Q: What are the two sequences?

A: The target is a protein with a ribosomal protein eL8/eL30/eS12/Gadd45 domain, from a Gemmatimonadota bacterium: MQATAQAPQQQQRKARRRVRDDPRGGLGTRPAKSVTMSAAQWVKVRGLLGLGLRARSVVVGVEQVKAAVGKRSVRLTLVADDAAENSRTKVLPLLAARHVLVIGGVTAGDLGAAVGRETTTVVAVVDEALARGIRGALAPMSP

The starting design is a minibinder of 65 residues: MSLLERLRRDPELFRYFLEFREFFRRFPDITDEDKEIVLSLFAKAYGDVSIEEIREAFEEFFREQ

The predicted pose of the binder on its target:
Amino acid sequence: MQATAQAPQQQQRKARRRVRDDPRGGLGTRPAKSVTMSAAQWVKVRGLLGLGLRARSVVVGVEQVKAAVGKRSVRLTLVADDAAENSRTKVLPLLAARHVLVIGGVTAGDLGAAVGRETTTVVAVVDEALARGIRGALAPMSP
Amino acid sequence: MSLLERLRRDPELFRYFLEFREFFRRFPDITDEDKEIVLSLFAKAYGDVSIEEIREAFEEFFREQ
Repeated sequence: MQATAQAPQQQQRKARRRVRDDPRGGLGTRPAKSVTMSAAQWVKVRGLLGLGLRARSVVVGVEQVKAAVGKRSVRLTLVADDAAENSRTKVLPLLAARHVLVIGGVTAGDLGAAVGRETTTVVAVVDEALARGIRGALAPMSP
Repeated sequence: MSLLERLRRDPELFRYFLEFREFFRRFPDITDEDKEIVLSLFAKAYGDVSIEEIREAFEEFFREQ
């Protein structure tokens, strides 16, 4: 028999009022502009990225994306969910500061394959028409 | 020179054209807006290529009238 101490129904006993050095808790940073793709949405987006690469409508990798953000040419980005933390910290704060849309739901391996690499942390779209197509592909599908 | 002649003489352009064909084959139900977006990528990559020229090349190259 194992009668473990069930938390009393008053979860209020674990109220963390002590930890509230601030009465409202953490007023967070601004909401990030982010969206997560489904697998179905990725299928079409992957194809669009491949075509965009040849049209020089995408840039690949942390260094190129940072440069494109500095030139204010980035319309949206895809960032791998499983990218190494040091790579993510090089790019995500910059994208957030510039209010650039970040699209997740893709691995570094899948994102890389779409743009002719083994892996990549980030791809930026620098063409408005391609960005519209990708945003359109992210719209909820309706039967 | 017609787009079709350019495609027969420029292997890099032909490979890109085939990527476009494959995309349309894989997504046959794309909207007209999406089709225009995809064709704009072709024009951006390789110069002044109109949608009509691309359509005509598809028809001619792949036995369509």

Q: Where does it sit?

A: Its second and third helices and the loop between them cover a largely nonpolar patch formed by the target's V43, G47, L48, L51, G52, A55, A129 and L130. The target's K44, R54, R56, S57, D127 and R132 make a polar rim. Every structure and every effect on binding here is computed, not measured. Each design alters the best one so far, called the template, and is compared with it.

Q: What does L41P do? The binder's L41, in helix 3, rests on the target's L51, A55 and L130.

A: It is predicted to destabilize the complex severely, and no reliable binding arrangement emerges. Proline lacks leucine's reach and cannot donate a backbone hydrogen bond, so it probably damages both the packing and the helix.

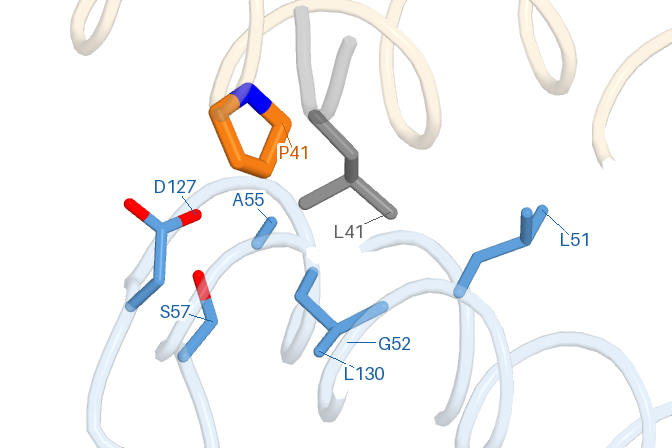
L41P is shown near the target's L51, A55 and L130, with the old side chain gray, the new one orange and target residues blue. Dashes in these pictures mark polar contacts in a single prediction; the description keeps to bonds found in a majority of the models.

Q: What about F23Y with I37M? F23, in helix 2, lies against the target's G47, L48 and L51, and I37, in helix 3, against its A129 and R132.

A: The pair is predicted to be beneficial, and this design becomes the template. Y23 keeps the same partners, while M37 trades R132 for the target's L130. The salt bridge from binder D34 to target K44 disappears. Flexible methionine may suit the nonpolar surface better, but neither change can be credited alone.

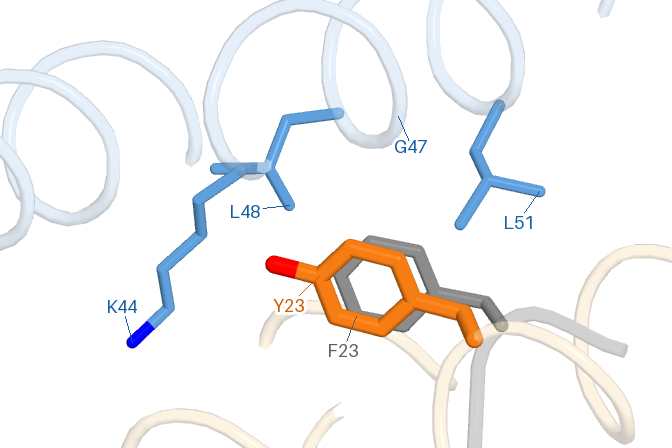
F23Y is shown with the target's K44, G47, L48 and L51.

Q: And I30L? This loop isoleucine has no lasting contact with the target.

A: The change is predicted to stabilize the complex and is carried forward. L30 only grazes the target's K44, but the hydroxyl-bearing Y23 of the binder now hydrogen-bonds to that lysine's backbone. The benefit may be indirect, with leucine letting the loop and its neighbours settle differently.

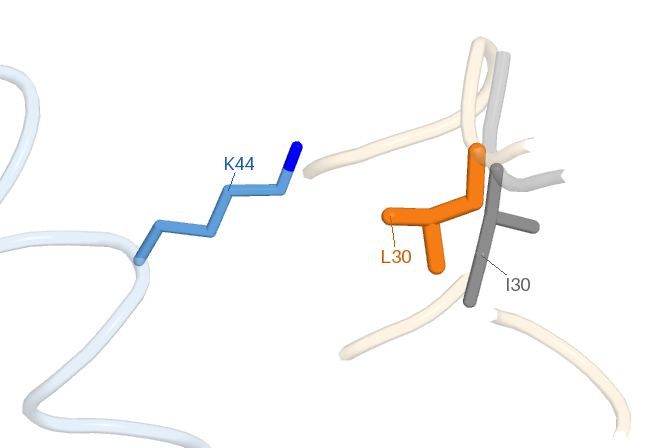
I30L is shown with the target's K44.

Q: In the same loop, F27 leans on the target's V43 and K44. How does F27L fare?

A: It is predicted to be strongly deleterious. L27 loses V43 and scarcely reaches K44, and the binder's L41 loses contact with the target's G52. Leucine is hydrophobic too, but apparently cannot replace the ring's broad face.

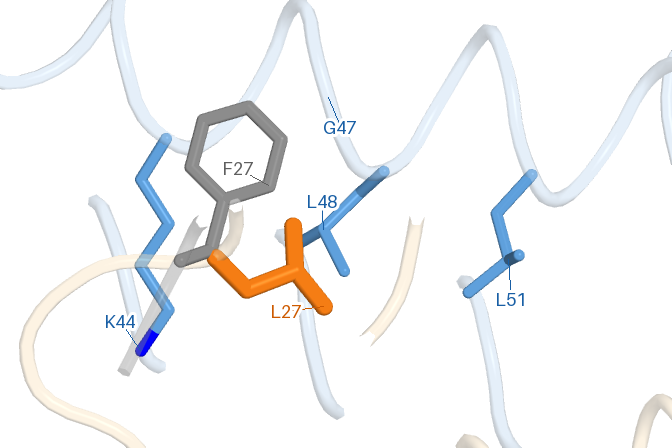
F27L is shown with the target's K44, G47, L48 and L51, the old binder laid onto the new pose.

Q: What happens with Y23Q? The tyrosine covers the target's G47, L48 and L51 and bonds to its K44 backbone.

A: A large destabilization is predicted, with no dependable placement of the binder. Glutamine can form hydrogen bonds, but it offers no flat ring to lay over the surface that a glycine leaves open, which is probably the greater need.

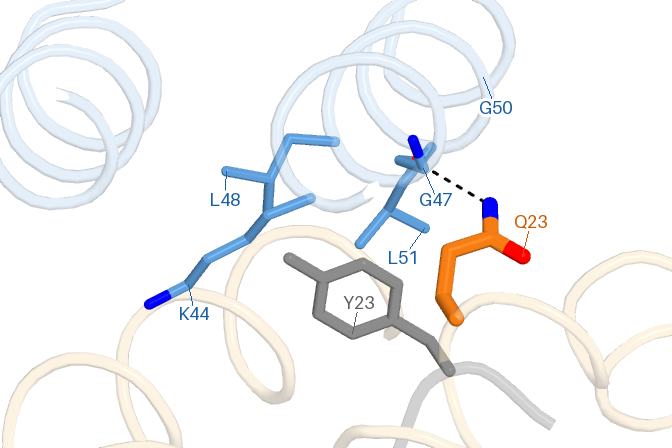
Y23Q is shown with the target's K44, G47, L48 and L51.

Q: How about F20V with F27E? F20, in helix 2, contacts the target's L51, and F27 its V43 and K44.

A: Together they are predicted to be deleterious. V20 still meets L51. E27 lies against the target's K44 without a salt bridge and loses V43, and the binder's Y23 loses its hydrogen bond. Reduced nonpolar coverage is a likely cause, though the share of each change is unknown.

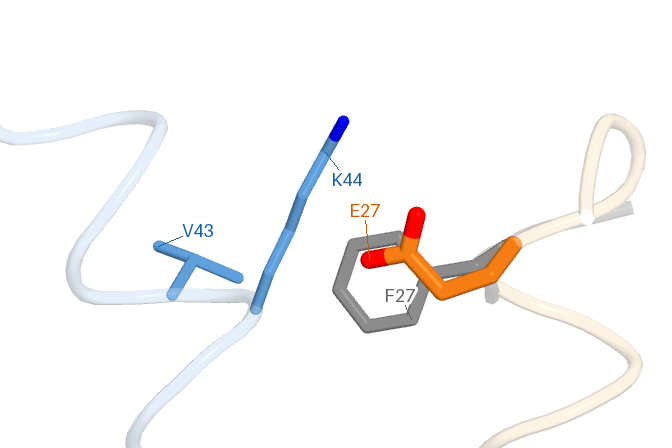
F27E is shown with the target's V43 and K44.

Q: E19, in helix 2, just brushes the target's L51. What does E19W do?

A: It is predicted to destabilize the complex greatly. W19 settles on the target's G47, and the binder's Y23 loses G47 and L51. The binder's Y16 also loses its hydrogen bond to the L51 backbone. New contacts appear, including binder E12 with target R54, binder Y16 with target G50 and binder F20 with target G47. The bulky indole nevertheless seems to displace better interactions than it creates.

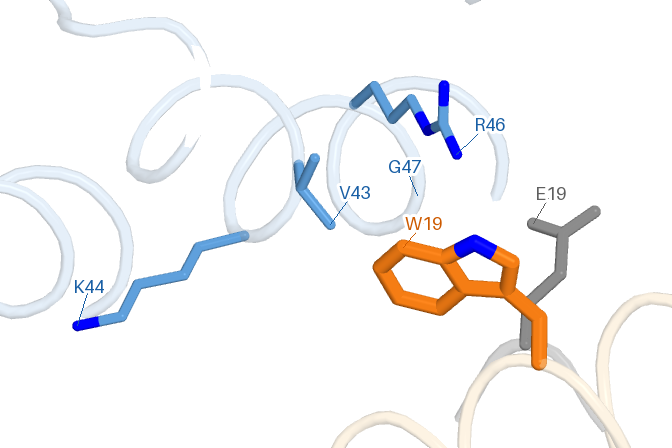
E19W is shown with the target's V43, K44, R46 and G47, the old binder laid onto the new pose.

Q: What about L30I with L41F? L30 grazes the target's K44, and L41 nestles among its L51, G52, A55 and L130.

A: This combination is predicted to be highly deleterious. I30 has no persistent contact, and the binder's Y23 loses its hydrogen bond. F41 meets L51, A129 and L130 but leaves G52 and A55. Undoing I30L plausibly costs something, and the ring may also be too large for leucine's place.

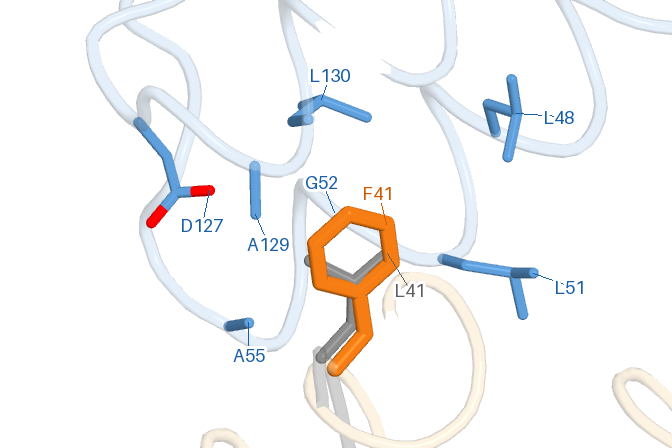
L41F is shown with the target's L51, G52, A55, A129 and L130.

Q: And L41I, at that same spot among the target's L51, G52, A55 and L130?

A: It is predicted to be neutral, so the template keeps leucine. I41 retains only L51 as a steady partner, so the contacts alone do not explain the tolerance. Having leucine's volume and nonpolar character may be enough.

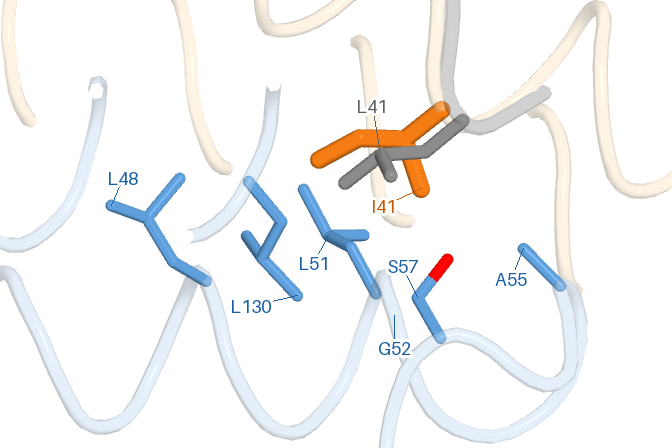
L41I is shown with the target's L51, G52, A55 and L130.

Q: What comes of F27M with L41F? F27 covers the target's V43 and K44, and L41 its L51, G52, A55 and L130.

A: The prediction is severe destabilization, and the binder finds no convincing position. Losing a ring in the loop while adding one at the centre may spoil the fit in both places. The two effects cannot be separated.

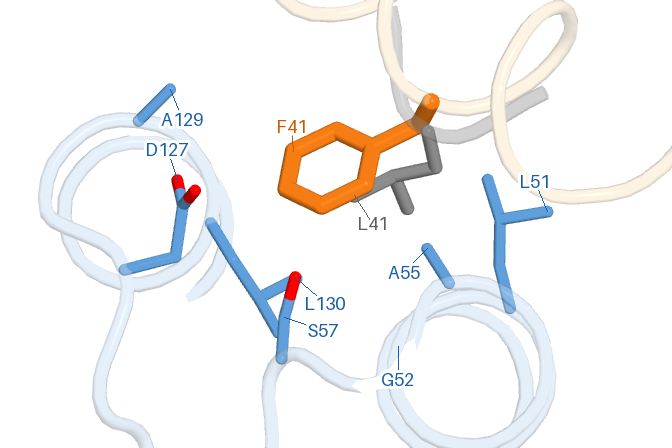
L41F is shown with the target's L51, G52, A55 and L130.

Q: In the template, M37 touches the target's L48, A129 and L130. What does M37F do?

A: It is predicted to be very deleterious. F37 keeps A129 but exchanges both leucines for the target's R132, and the binder's L41 loses the target's G52. The rigid ring probably cannot follow methionine's path and ends up toward the rim.

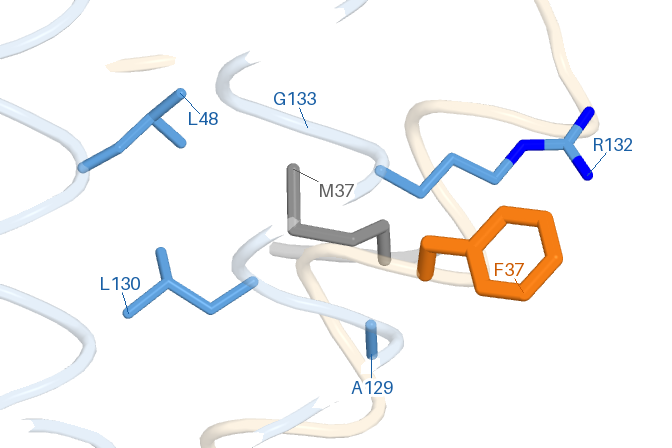
M37F is shown with the target's L48, A129, L130 and R132.

Q: A45, in helix 3, sits against the target's R54 and A55. How does A45E fare?

A: The complex is predicted to be greatly destabilized. E45 forms a salt bridge with the target's R56, and binder K44 gains packing against target D127. However, the alanine's contacts are gone and the binder's L41 loses the target's G52. The ion pair apparently cannot make up for a looser fit.

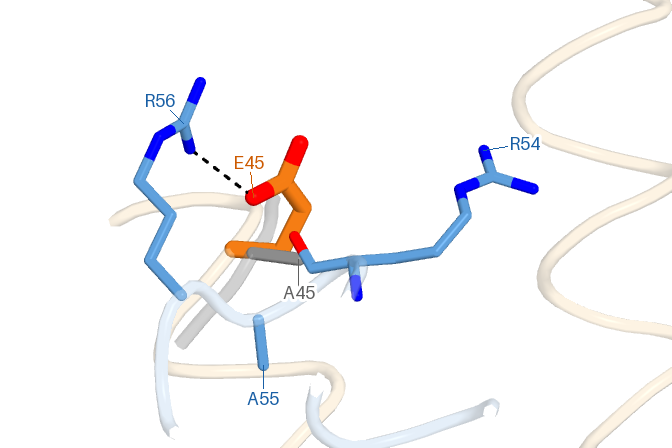
A45E is shown with the target's R54, A55 and R56.

Q: And A45L, where the alanine meets the target's R54 and A55?

A: This too is predicted to be strongly deleterious. L45 keeps both partners, yet the binder's L41 again loses the target's G52. Since a charged and a nonpolar replacement fare alike, size is the likely problem: a longer side chain may prop helix 3 away from the target.

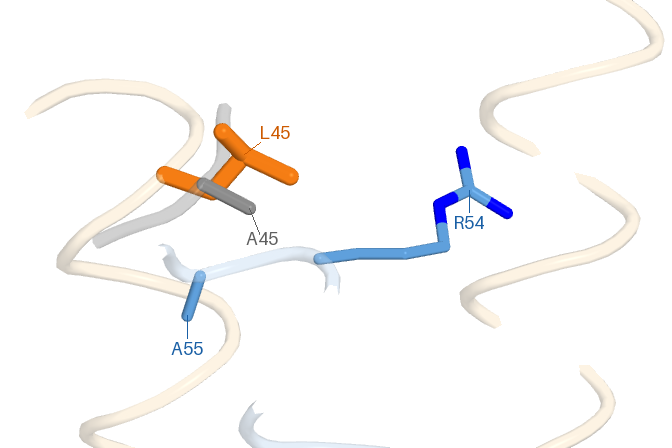
A45L is shown with the target's R54 and A55.

Q: What about L30F with K44R? L30 brushes the target's K44. The binder's own K44, in helix 3, hydrogen-bonds to the target's S57 and forms a salt bridge with its D127.

A: The pair is predicted to destabilize the complex substantially. F30 makes no lasting contact. R44 keeps S57, lies against A55 and bonds to the backbone of A55 and R56, but gives up D127. Binder D29 gains a salt bridge with target K44. Losing the D127 pairing may matter, as may a bulkier residue in the loop, and neither is isolated.

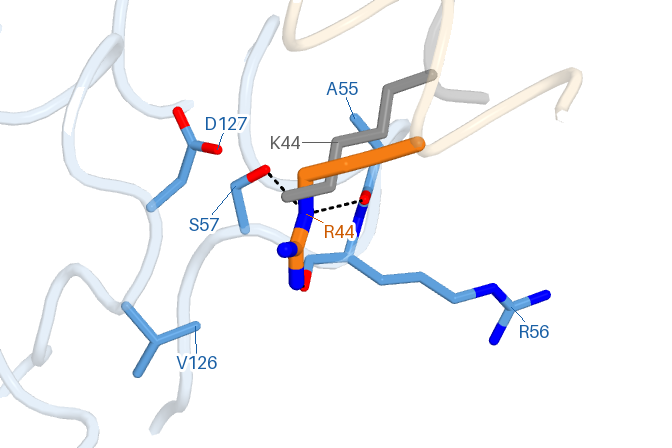
K44R is shown with the target's A55, R56, S57 and D127.

Q: What does L41A do to the leucine's site among the target's L51, G52, A55 and L130?

A: It is predicted to be severely deleterious, leaving no trustworthy model of the complex. Alanine suits a helix well, so the likely cause is an unfilled space in the middle of the interface.

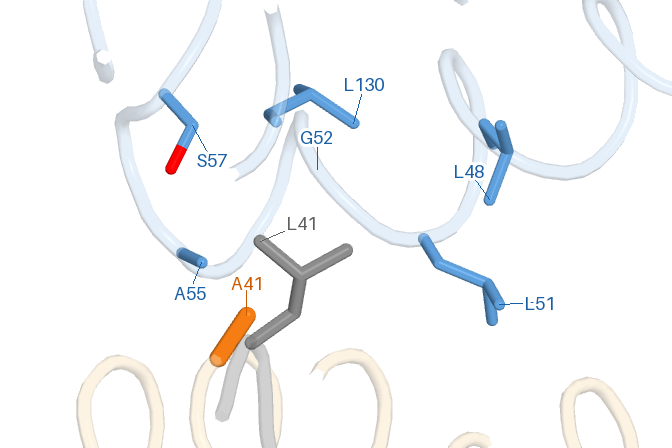
L41A is shown with the target's L51, G52, A55 and L130, the variant laid onto the earlier design's pose.

Q: And Y23K, replacing the tyrosine that spans the target's G47, L48 and L51 and bonds to its K44 backbone?

A: Strong destabilization is predicted, and the binder's position becomes uncertain. Lysine, like glutamine, removes the ring. It would also bring a positive charge to a nonpolar patch beside the target's own lysine.

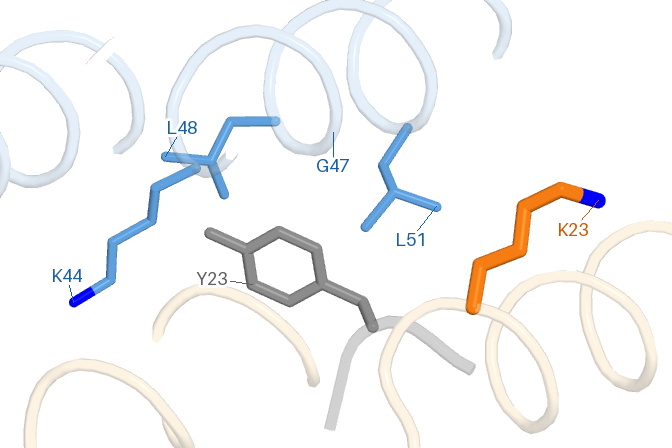
Y23K is shown with the target's K44, G47, L48 and L51, the variant laid onto the earlier design's pose.

Q: How about E19A with L41V? E19 skims the target's L51, and L41 contacts its L51, G52, A55 and L130.

A: This design is predicted to be markedly deleterious. A19 still skims L51, while V41 keeps only L130, which the binder's M37 now loses. Valine may be too short, which would fit the result for alanine at 41, but a contribution from E19A cannot be excluded.

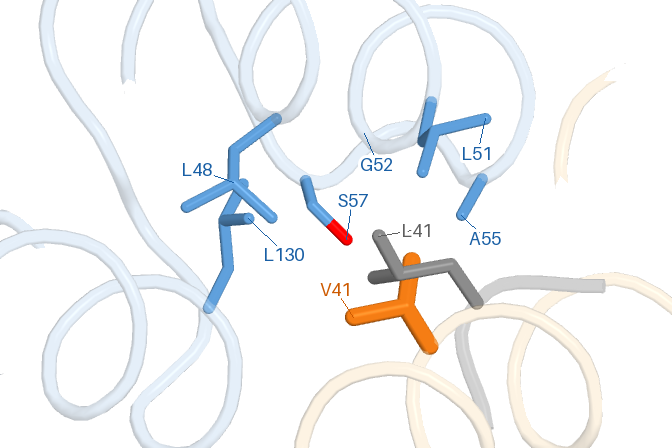
L41V is shown with the target's L51, G52, A55 and L130.

Q: Y46, in helix 3, has no regular contact with the target. What does Y46V do?

A: It is predicted to stabilize the complex, and it joins the template. V46 makes no regular contact either, so the interface contacts do not explain the gain. An effect on the binder's own packing is one possibility.

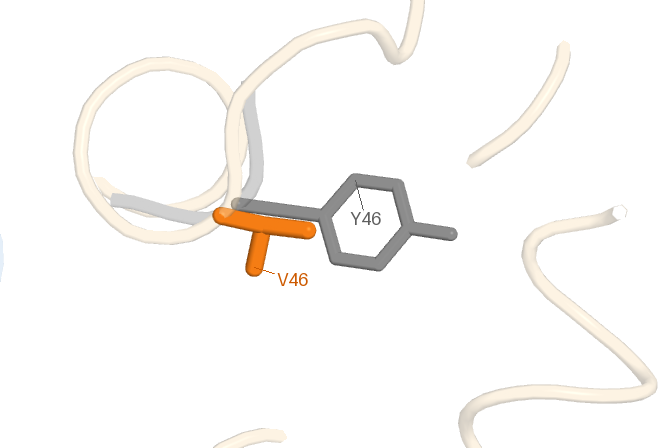
Y46V is shown, with no target residue close enough to be drawn.

Q: And S2P? This loop serine near the binder's N-terminus has no stable target contact.

A: The change is predicted to be neutral and is not kept. P2 also stays clear of the target. Ahead of the first helix, proline probably has little to disrupt.

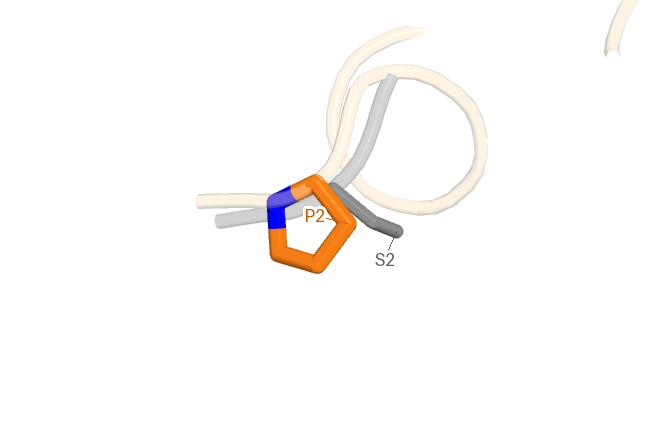
S2P is shown, with no target residue close enough to be drawn.

Q: Which design is best overall?

A: It carries F23Y, I30L, I37M and Y46V. Its interface is modelled with confidence, and its complex is predicted to be far more stable than the starting one: MSLLERLRRDPELFRYFLEFREYFRRFPDLTDEDKEMVLSLFAKAVGDVSIEEIREAFEEFFREQ

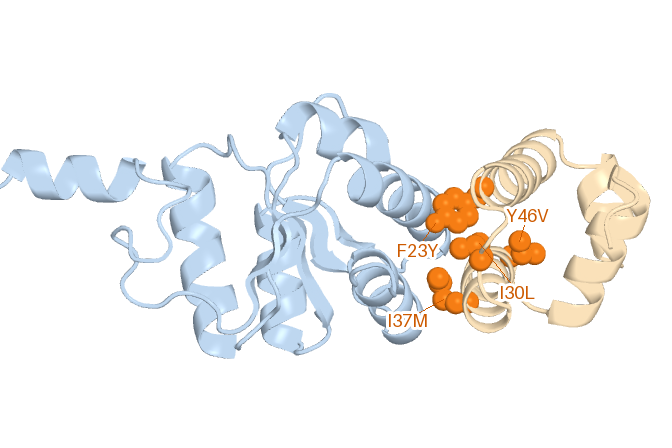
The whole final complex is shown, with the target pale blue, the binder pale orange and the side chains that differ from the start as orange spheres.

Q: What does this target want from a binder?

A: The predictions favor close nonpolar coverage of the target's surface from V43 to A55, extending to A129 and L130. On the binder, that means aromatic rings at 23 and 27, flexible methionine over phenylalanine at 37, a leucine-sized aliphatic residue at 41 and small alanine at 45. Leucine at 30 and valine at 46 appear to help indirectly.

The best design also keeps its Y16 and F20 on the target's L51, its E12 paired with the target's R54, and its K44 bonded to the target's S57 and D127, though none of these is changed in isolation.

The predictions argue against flexible polar residues at 23, loss of the ring at 27, proline or much smaller side chains at 41, and added bulk at 19 or 45. They favor preserving the close central fit, since new salt bridges and hydrogen bonds at the rim do not appear to make up for disturbing it.